Side-chain swaps in a minibinder against a (2Fe-2S)-binding protein

The target was a (2Fe-2S)-binding protein from Actinomycetes, or possibly one domain of it.

Target sequence: MAHVLRQVTEDLILIAMGGRRVLAQADCPHRGGRLLFSHVNERTLRISCPLHLSSFDIVDGKVASGPACDPLRIHAVLPEEGELP

Starting binder sequence: QTFKERLKEEQEKIVNKKFRGYDFKDIIKDLDKEKSLSKKTKRKIKRLIKRQIKAYEKVFVLLLKQGKSKKTAQAIIIFLIIESILDFLDNQ

Predicted structure:
């Protein structure tokens, strides 16, 4: 399994894992940790901010654990690039 | 400067708020200048660009609805198209 975290603009990050690609806010909603440097869990489709370990589901942005109270804003779910053979 | 290096440079400009309107016409112009790529590969990249423009139409509209300016939404779409091209080149 492979994952990609890519800064797109100052405010947006591309998260690709588990066959899903999303554009999300680049800074953790808790206290602004840079999500580019997050730990990812490809099995659960979660991203964990390195600052205070808030974690979020990348599909809907809901807080999975940690101190964050606000969900991660998912700005767009991107179309799939096609199936691999 | 290679085509691949130019594309990475343009993505970096988008990240750093230095985007100056580089669009698909500019990508195609730079592609046509690239001597290290075969005509067959260039045709594949042009088809990829066309497909990606179509695939991202709804994403563009969604970004505008969220309050992104037209210029910012364009920059995001160009970033994503470039990412697809770079992925294609890395898998050749």
């Amino acid at each position: 399994m492979a994952h990609v975290l890519r800064q797109v603009t100052e405010d947006l990050i591309l998260i690709a894992m588990g066959g899903r690609r999303v554009l999300a806010q680049a800074d953790c909603p808790h206290r602004g940790g840079r999500l580019l440097f997050s730990h990812v869990n490809e099995r659960t489709l979660r991203i964990s901010c390195p600052l205070h370990l808030s974690s979020f589901d990348i599909v809907d942005g809901k807080v999975a654990s940690g101190p964050a109270c606000d969900p991660l804003r998912i700005h767009a779910v991107l179309p799939e690039e096609g199936e691999l053979p | 400067q290679t085509f691949k290096e130019r594309l990475k440079e343009e993505q970096e400009k988008i990240v750093n708020k230095k985007f100056r309107g580089y669009d698909f016409k500019d990508i195609i112009k730079d592609l046509d200048k690239e001597k290290s790529l075969s005509k067959k590969t260039k045709r594949k990249i042009k088809r990829l660009i066309k497909r990606q423009i179509k695939a991202y139409e709804k994403v563009f509209v969604l970004l505008l609805k969220q309050g992104k300016s037209k210029k910012t939404a364009q920059a995001i779409i160009i970033f994503l198209i470039i990412e697809s091209i770079l992925d294609f080149l890395d898998n050749q």

All structures and binding outcomes here were predicted by computer, and none was measured.

1. The first swap was V15A, in helix 1 of the binder, where the valine had rested against Q7 and V8 on a target strand. V15A left the design a stronger predicted binder, and this mutant became the parent for the next swaps. A15 made a backbone-to-backbone hydrogen bond with target V8. In helix 4, binder F79 gained contact with target R6 and Q7, and binder L80 with target L23. The smaller side chain probably let the two main chains come close enough to pair.

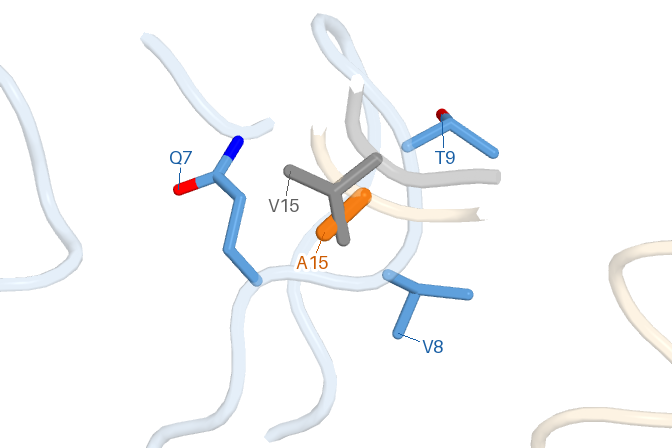
V15A beside target Q7, V8 and T9, with the old side chain in gray, the new one in orange and target residues in blue. Throughout, dashed lines are the polar contacts of just the one model drawn; the text goes by what most predictions agree on, which may be fewer bonds.

2. F19Y/K68R changed two binder loop residues: F19 had no consistent partner, and K68 formed a salt bridge with target D11. In this mutant, the modelled interaction was greatly strengthened, and both swaps were carried forward. Y19 also stayed free of the target, while R68 kept the salt bridge and lay against target L12. Binder E83 picked up target L14 as well. Arginine's flat guanidinium group can pair with a carboxylate while covering a nonpolar neighbour, which makes it the likelier contributor, although neither swap was made alone.

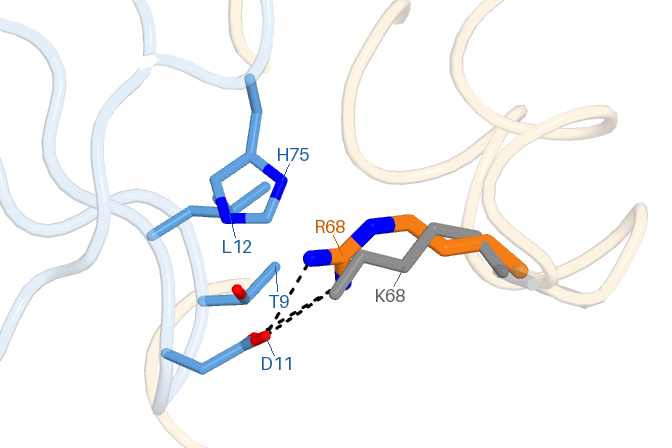
K68R with target T9, D11, L12 and H75.

3. R68F/I76L replaced that arginine along with I76 in helix 4, which sat against target V8, T9 and L12. With these swaps, recognition of the target was predicted to deteriorate sharply, so the parent stayed. F68 touched target L12 and H75 but could not pair with D11, and L76 kept target V8 while trading T9 and L12 for L23. The missing charge, the altered branching at position 76, or both could have been responsible.

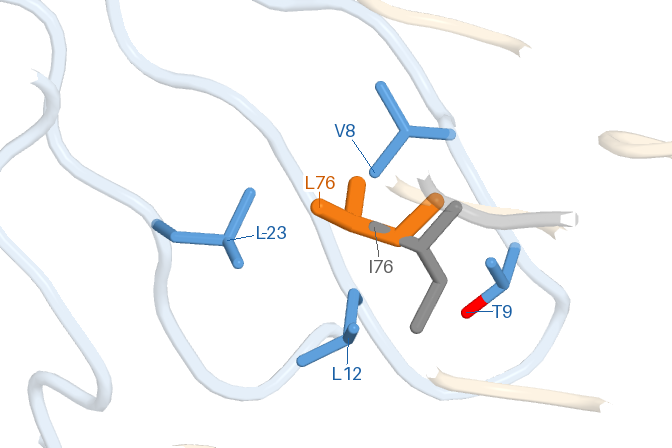
I76L among target V8, T9, L12 and L23.

4. Q11W/I14F put two aromatic rings on helix 1. Binder Q11, hydrogen-bonded to target R6 in the starting design, had no lasting contact in the parent, and I14 only grazed target V8 and T9. Predicted recognition was far poorer, and the pair was dropped. The mutant could not be placed reliably on the target, so there were no new contacts to read. The rings may have crowded the close approach of helix 1 to the strand.

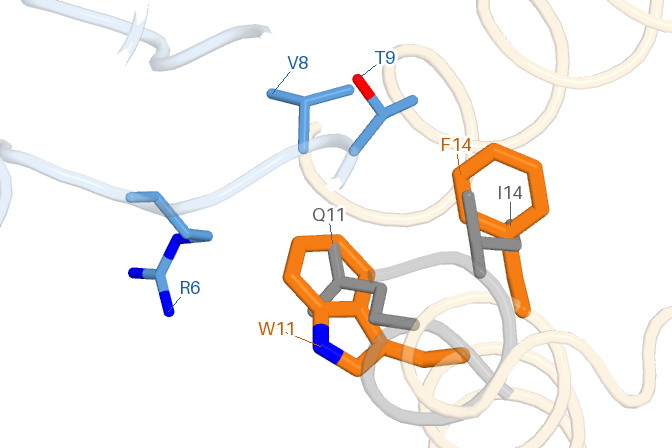
Q11W and I14F near target R6, V8 and T9.

5. K17L/E83L exchanged two charged binder residues for leucine. K17, in a loop, lay against target E10 and formed a salt bridge with it, while E83, in helix 4, paired with target R6 and touched L14. The prediction marked this as probably a worse binder, and it was set aside. L17 still leaned on target E10, but L83 hardly reached R6 or L14. Both salt bridges were gone, though the loss could equally have reflected a poor fit of leucine at either site.

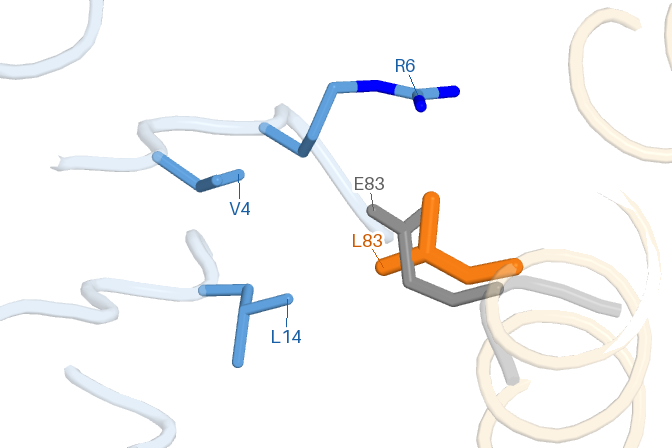
Binder E83L with target V4, R6 and L14.

6. R51E/V59R altered helix 3, which faced the target's C-terminal loop. Binder R51 hydrogen-bonded to the backbone of the target's own E83 and touched P85, and binder V59 rested on target L78. The swaps left a much weaker predicted binder and were not kept. No dependable model of the complex emerged. A long, charged arginine would plausibly fit badly in valine's small nonpolar site, but its effect could not be separated from the charge reversal at position 51.

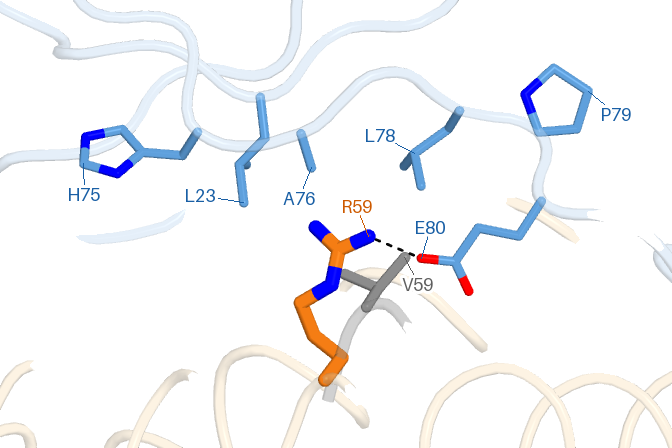
V59R with target L23, H75, A76, L78, P79 and E80.

7. R51T/Q66W again changed R51, this time with Q66, also in helix 3, which hydrogen-bonded to both the backbone and the side chain of target H75. The computed interaction was greatly weakened, and the parent was retained. T51 found no regular partner. W66 lay against target R73 and H75 and kept the backbone bond, but lost the bond to the histidine ring, while binder R68 slipped off target L12. Tryptophan's bulk may have disturbed this corner, though R51T could have shared the blame.

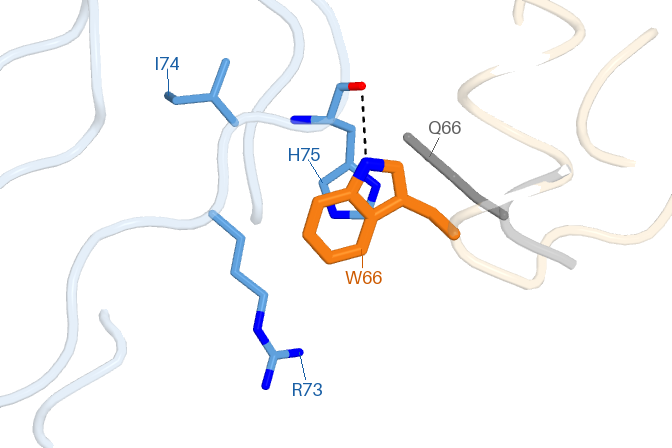
Q66W beside target R73, I74 and H75.

8. I14L moved a methyl branch in the helix 1 residue that brushed target V8 and T9. With this swap, recognition was expected to continue essentially unaltered, so the parent kept isoleucine. L14 settled more fully against the same two residues. That closer contact brought no evident benefit, which suggested that there was little to gain from slightly more nonpolar packing here.

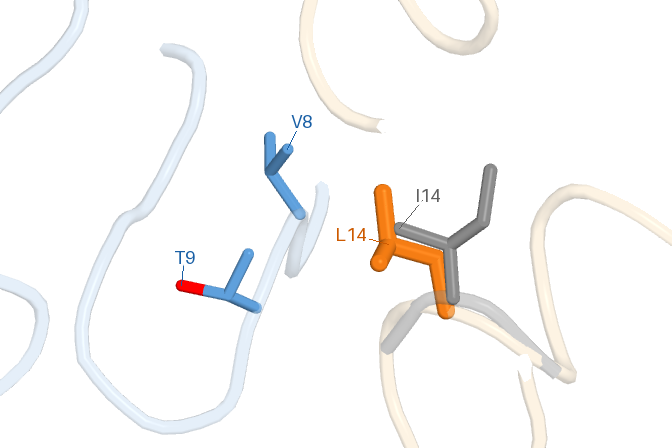
I14L next to target V8 and T9.

9. Q11E/I76N changed the unengaged Q11 together with I76, the binder's contact with target V8, T9 and L12. In this mutant, predicted recognition was much poorer, and neither swap went forward. Its position on the target was too uncertain to assign contacts. Asparagine would be costly to bury against valine and leucine without hydrogen-bond partners, so I76N was a reasonable suspect, but the new charge at position 11 was not tested separately.

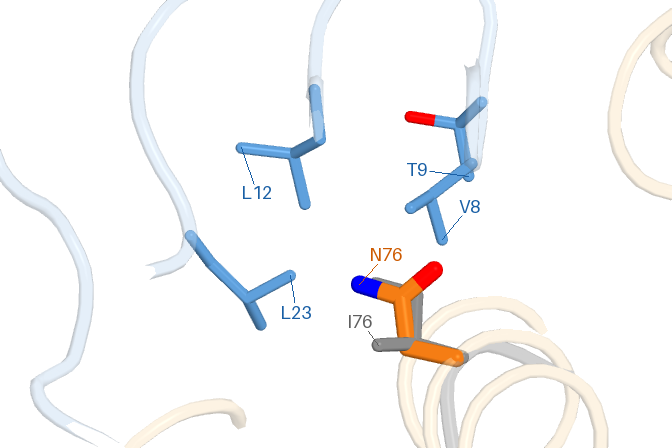
I76N laid onto the parent's pose, with target V8, T9, L12 and L23.

10. Y56E replaced a helix 3 tyrosine that hydrogen-bonded to target R21 and lay against P79. It came out of the calculation as probably a far worse binder, and tyrosine stayed. E56 made only glancing contact with target R21 and none with P79. A glutamate near an arginine looks attractive on paper, but no salt bridge formed. The shorter side chain probably lacked the reach, and it offered no ring to cover the proline.

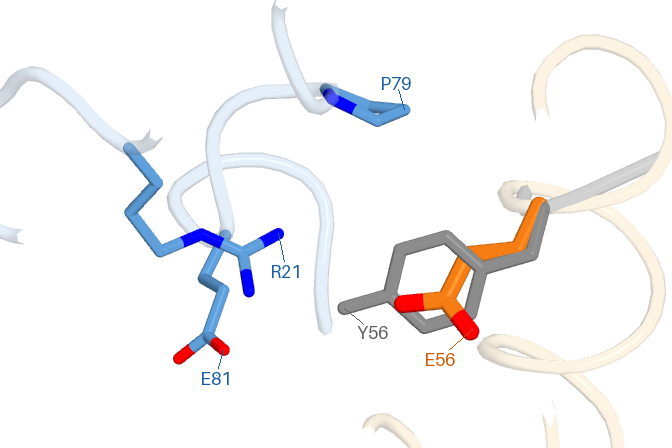
Y56E with target R21, P79 and E81.

11. L80Y/E83D changed two residues in helix 4. Binder L80 nestled among target L14, L23 and L78, and binder E83 contacted target R6 and L14. The pair left the design a far weaker binder in the prediction and was discarded. With no trustworthy bound arrangement, the cause remained a guess. Tyrosine may have been too large and polar for the leucine cluster, and aspartate may have brought its charge too near that surface.

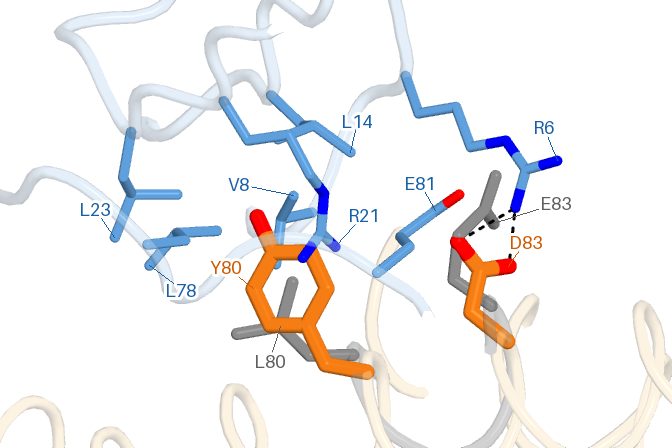
Binder L80Y and E83D with target R6, V8, L14, R21, L23, L78 and E81.

12. R47K/R51L replaced two helix 3 arginines that touched target P85, with R51 also bonding to the backbone of target E83. The modelled interaction was preserved at about the same level, and the parent was unchanged. K47 no longer engaged the target, whereas L51 kept the proline contact without the hydrogen bond. Neither arginine therefore seemed essential, at least while position 51 still reached the proline.

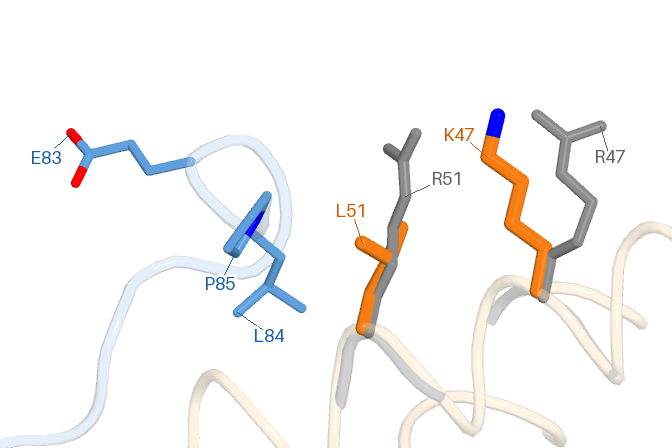
R47K and R51L near target E83, L84 and P85.

13. Y56L/E83A removed the binder tyrosine that met target R21 and P79 and the glutamate that met target R6 and L14. With both swaps made, recognition was predicted to deteriorate, and the parent stood. L56 still covered target P79 but could not hydrogen-bond to R21, and A83 made no persistent contact. Polar interactions had gone at both sites, so this mutant alone could not show which mattered.

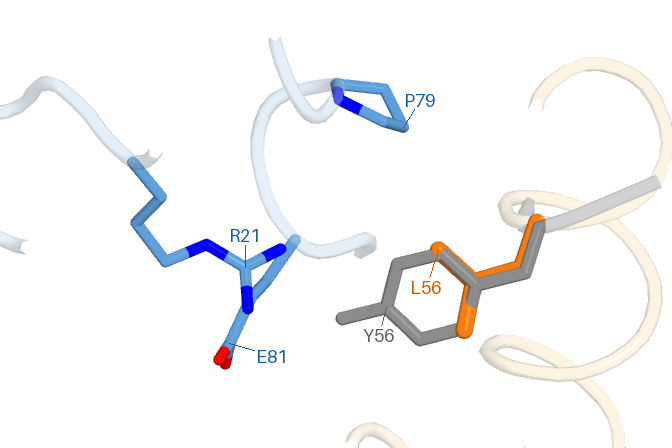
Y56L, from the Y56L/E83A mutant, with target R21, P79 and E81.

14. R68Q changed only the loop arginine that paired with target D11 and lay on L12. Computed recognition was far poorer, and arginine was kept. Q68 held neither partner, and in helix 4, binder L80 lost target L23 and binder E83 lost target L14. This single swap showed that position 68 mattered in its own right, probably because a long, positive side chain anchored the binder loop to the aspartate.

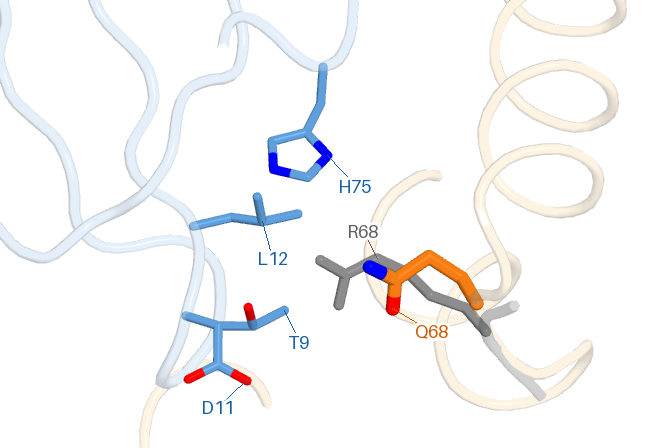
R68Q with target T9, D11, L12 and H75.

15. Y56L was then made alone, at the tyrosine contacting target R21 and P79. The prediction was of a probably worse binder, and the swap was not adopted. L56 retained target P79, and binder A55 joined it there, but the hydrogen bond to R21 was absent. Nonpolar contact apparently replaced only part of what tyrosine offered. The result resembled that of Y56L/E83A, suggesting that losing the binder's glutamate had added little harm.

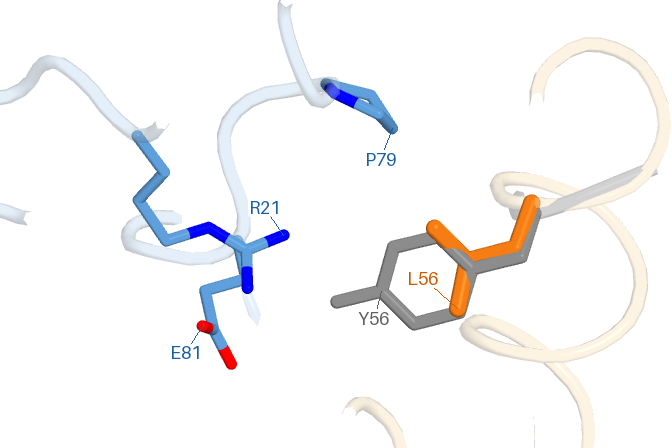
Y56L beside target R21, P79 and E81.

16. K17L/Y56K took away the lysine paired with target E10 and put another in place of the tyrosine at target R21 and P79. These swaps left a much weaker predicted binder, and the parent remained. L17 touched target E10 without a salt bridge, while K56 lost the proline and brought a positive charge close to target R21. Repulsion there was a likely contributor, although K17L could have added to the loss.

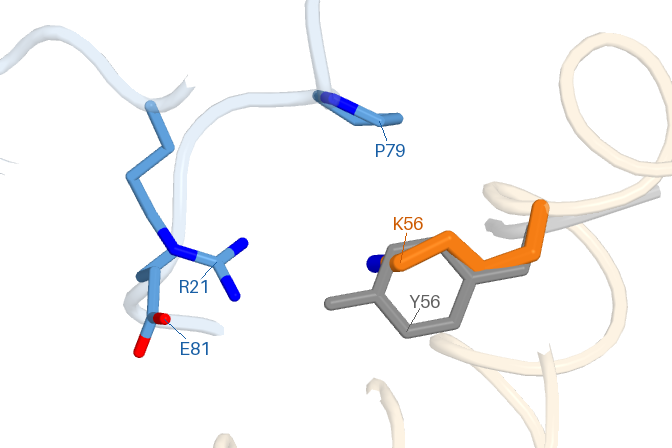
Y56K with target R21, P79 and E81.

17. R51Y/F79L changed the arginine at target E83 and P85, and the helix 4 phenylalanine that spanned target R6, Q7 and V8. In this mutant, the predicted interaction was severely weakened, and both swaps were dropped. Y51 merely skimmed target E80, L79 reached only target V8, and binder I76 lost target L12. Leucine probably could not cover the strand as the ring had, but the contacts lost at position 51 may also have counted.

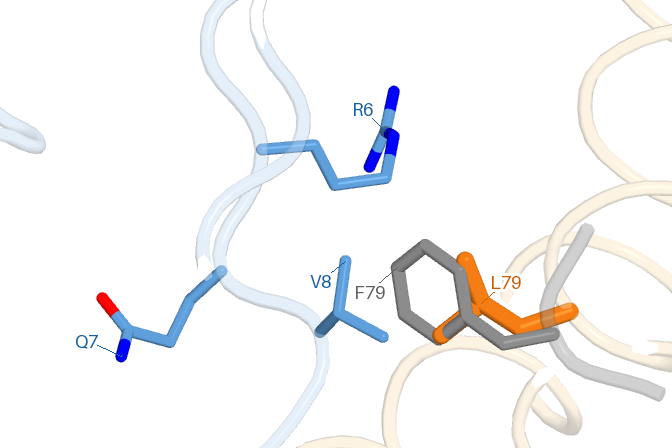
F79L against target R6, Q7 and V8.

18. K17G/E83M replaced the binder lysine paired with target E10 and the binder glutamate that contacted target R6 and L14. With these swaps, recognition was predicted to improve, and the mutant became the parent. G17 scarcely met target E10, but binder A15 gained a backbone-to-backbone hydrogen bond with it. M83 lay against target L14, while binder L80 gave up L14 and L23. Glycine's flexibility may have let the main-chain pairing extend, and unbranched methionine may have reached L14 more readily than leucine had. Neither swap was isolated, but K17L/E83L had removed the same salt bridges with the opposite result, so the fit of the replacements seemed to matter more than the charges.

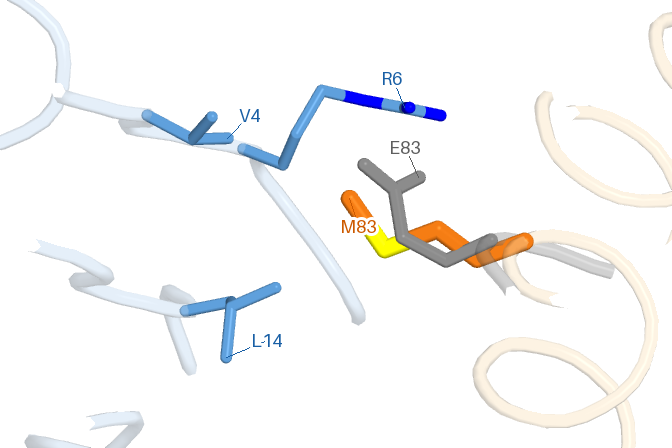
Binder E83M with target V4, R6 and L14.

19. R51A/R68G cut back two binder arginines: R51, bonded to the backbone of target E83, and R68, which held target D11 and L12. The modelling pointed to a far worse binder, and the parent was kept. Neither A51 nor G68 maintained contact with the target. Given the result for R68Q, losing R68 could have sufficed, though the share due to R51A was unknown.

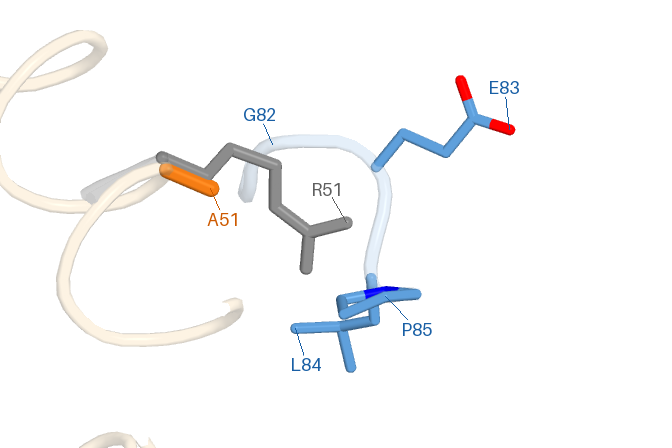
R51A near target G82, E83, L84 and P85.

The best design overall was mutant 18, carrying V15A/K17G/F19Y/K68R/E83M. It was predicted to bind far better than the starting design, and its interface was modelled with confidence.

Final binder sequence: QTFKERLKEEQEKIANGKYRGYDFKDIIKDLDKEKSLSKKTKRKIKRLIKRQIKAYEKVFVLLLKQGRSKKTAQAIIIFLIIMSILDFLDNQ

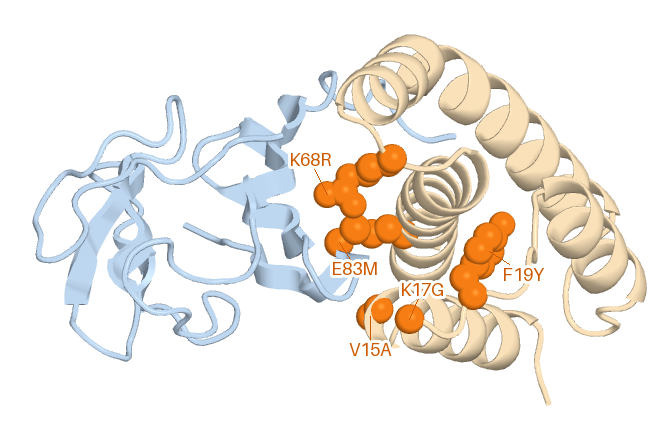
The whole final complex, with the target in pale blue, the binder in pale orange and the side chains that differ from the start as orange spheres.

Taken together, the predictions favored a binder whose main chain could pair with the target at V8 and E10. That called for a small residue at binder position 15, perhaps helped by glycine at 17. They also favored arginine at 68, reaching target D11 and L12, and tyrosine at 56, combining a hydrogen bond to target R21 with cover for P79. Single swaps supported the choices at 15, 56 and 68.

The evidence elsewhere came from paired swaps and was less direct. It favored a nonpolar binder face of V59, I76, F79, L80 and M83 over the target's strands and L78, with Q66 hydrogen-bonded to target H75. The salt bridges to target R6 and E10 appeared dispensable, and R47K/R51L was tolerated, as was I14L on its own. The predictions argued against a charge at binder position 56 or an uncharged residue at 68 and, more tentatively, against polar residues at 59 and 76, a smaller side chain at 79, and bulky rings at 11, 14, 66 and 80.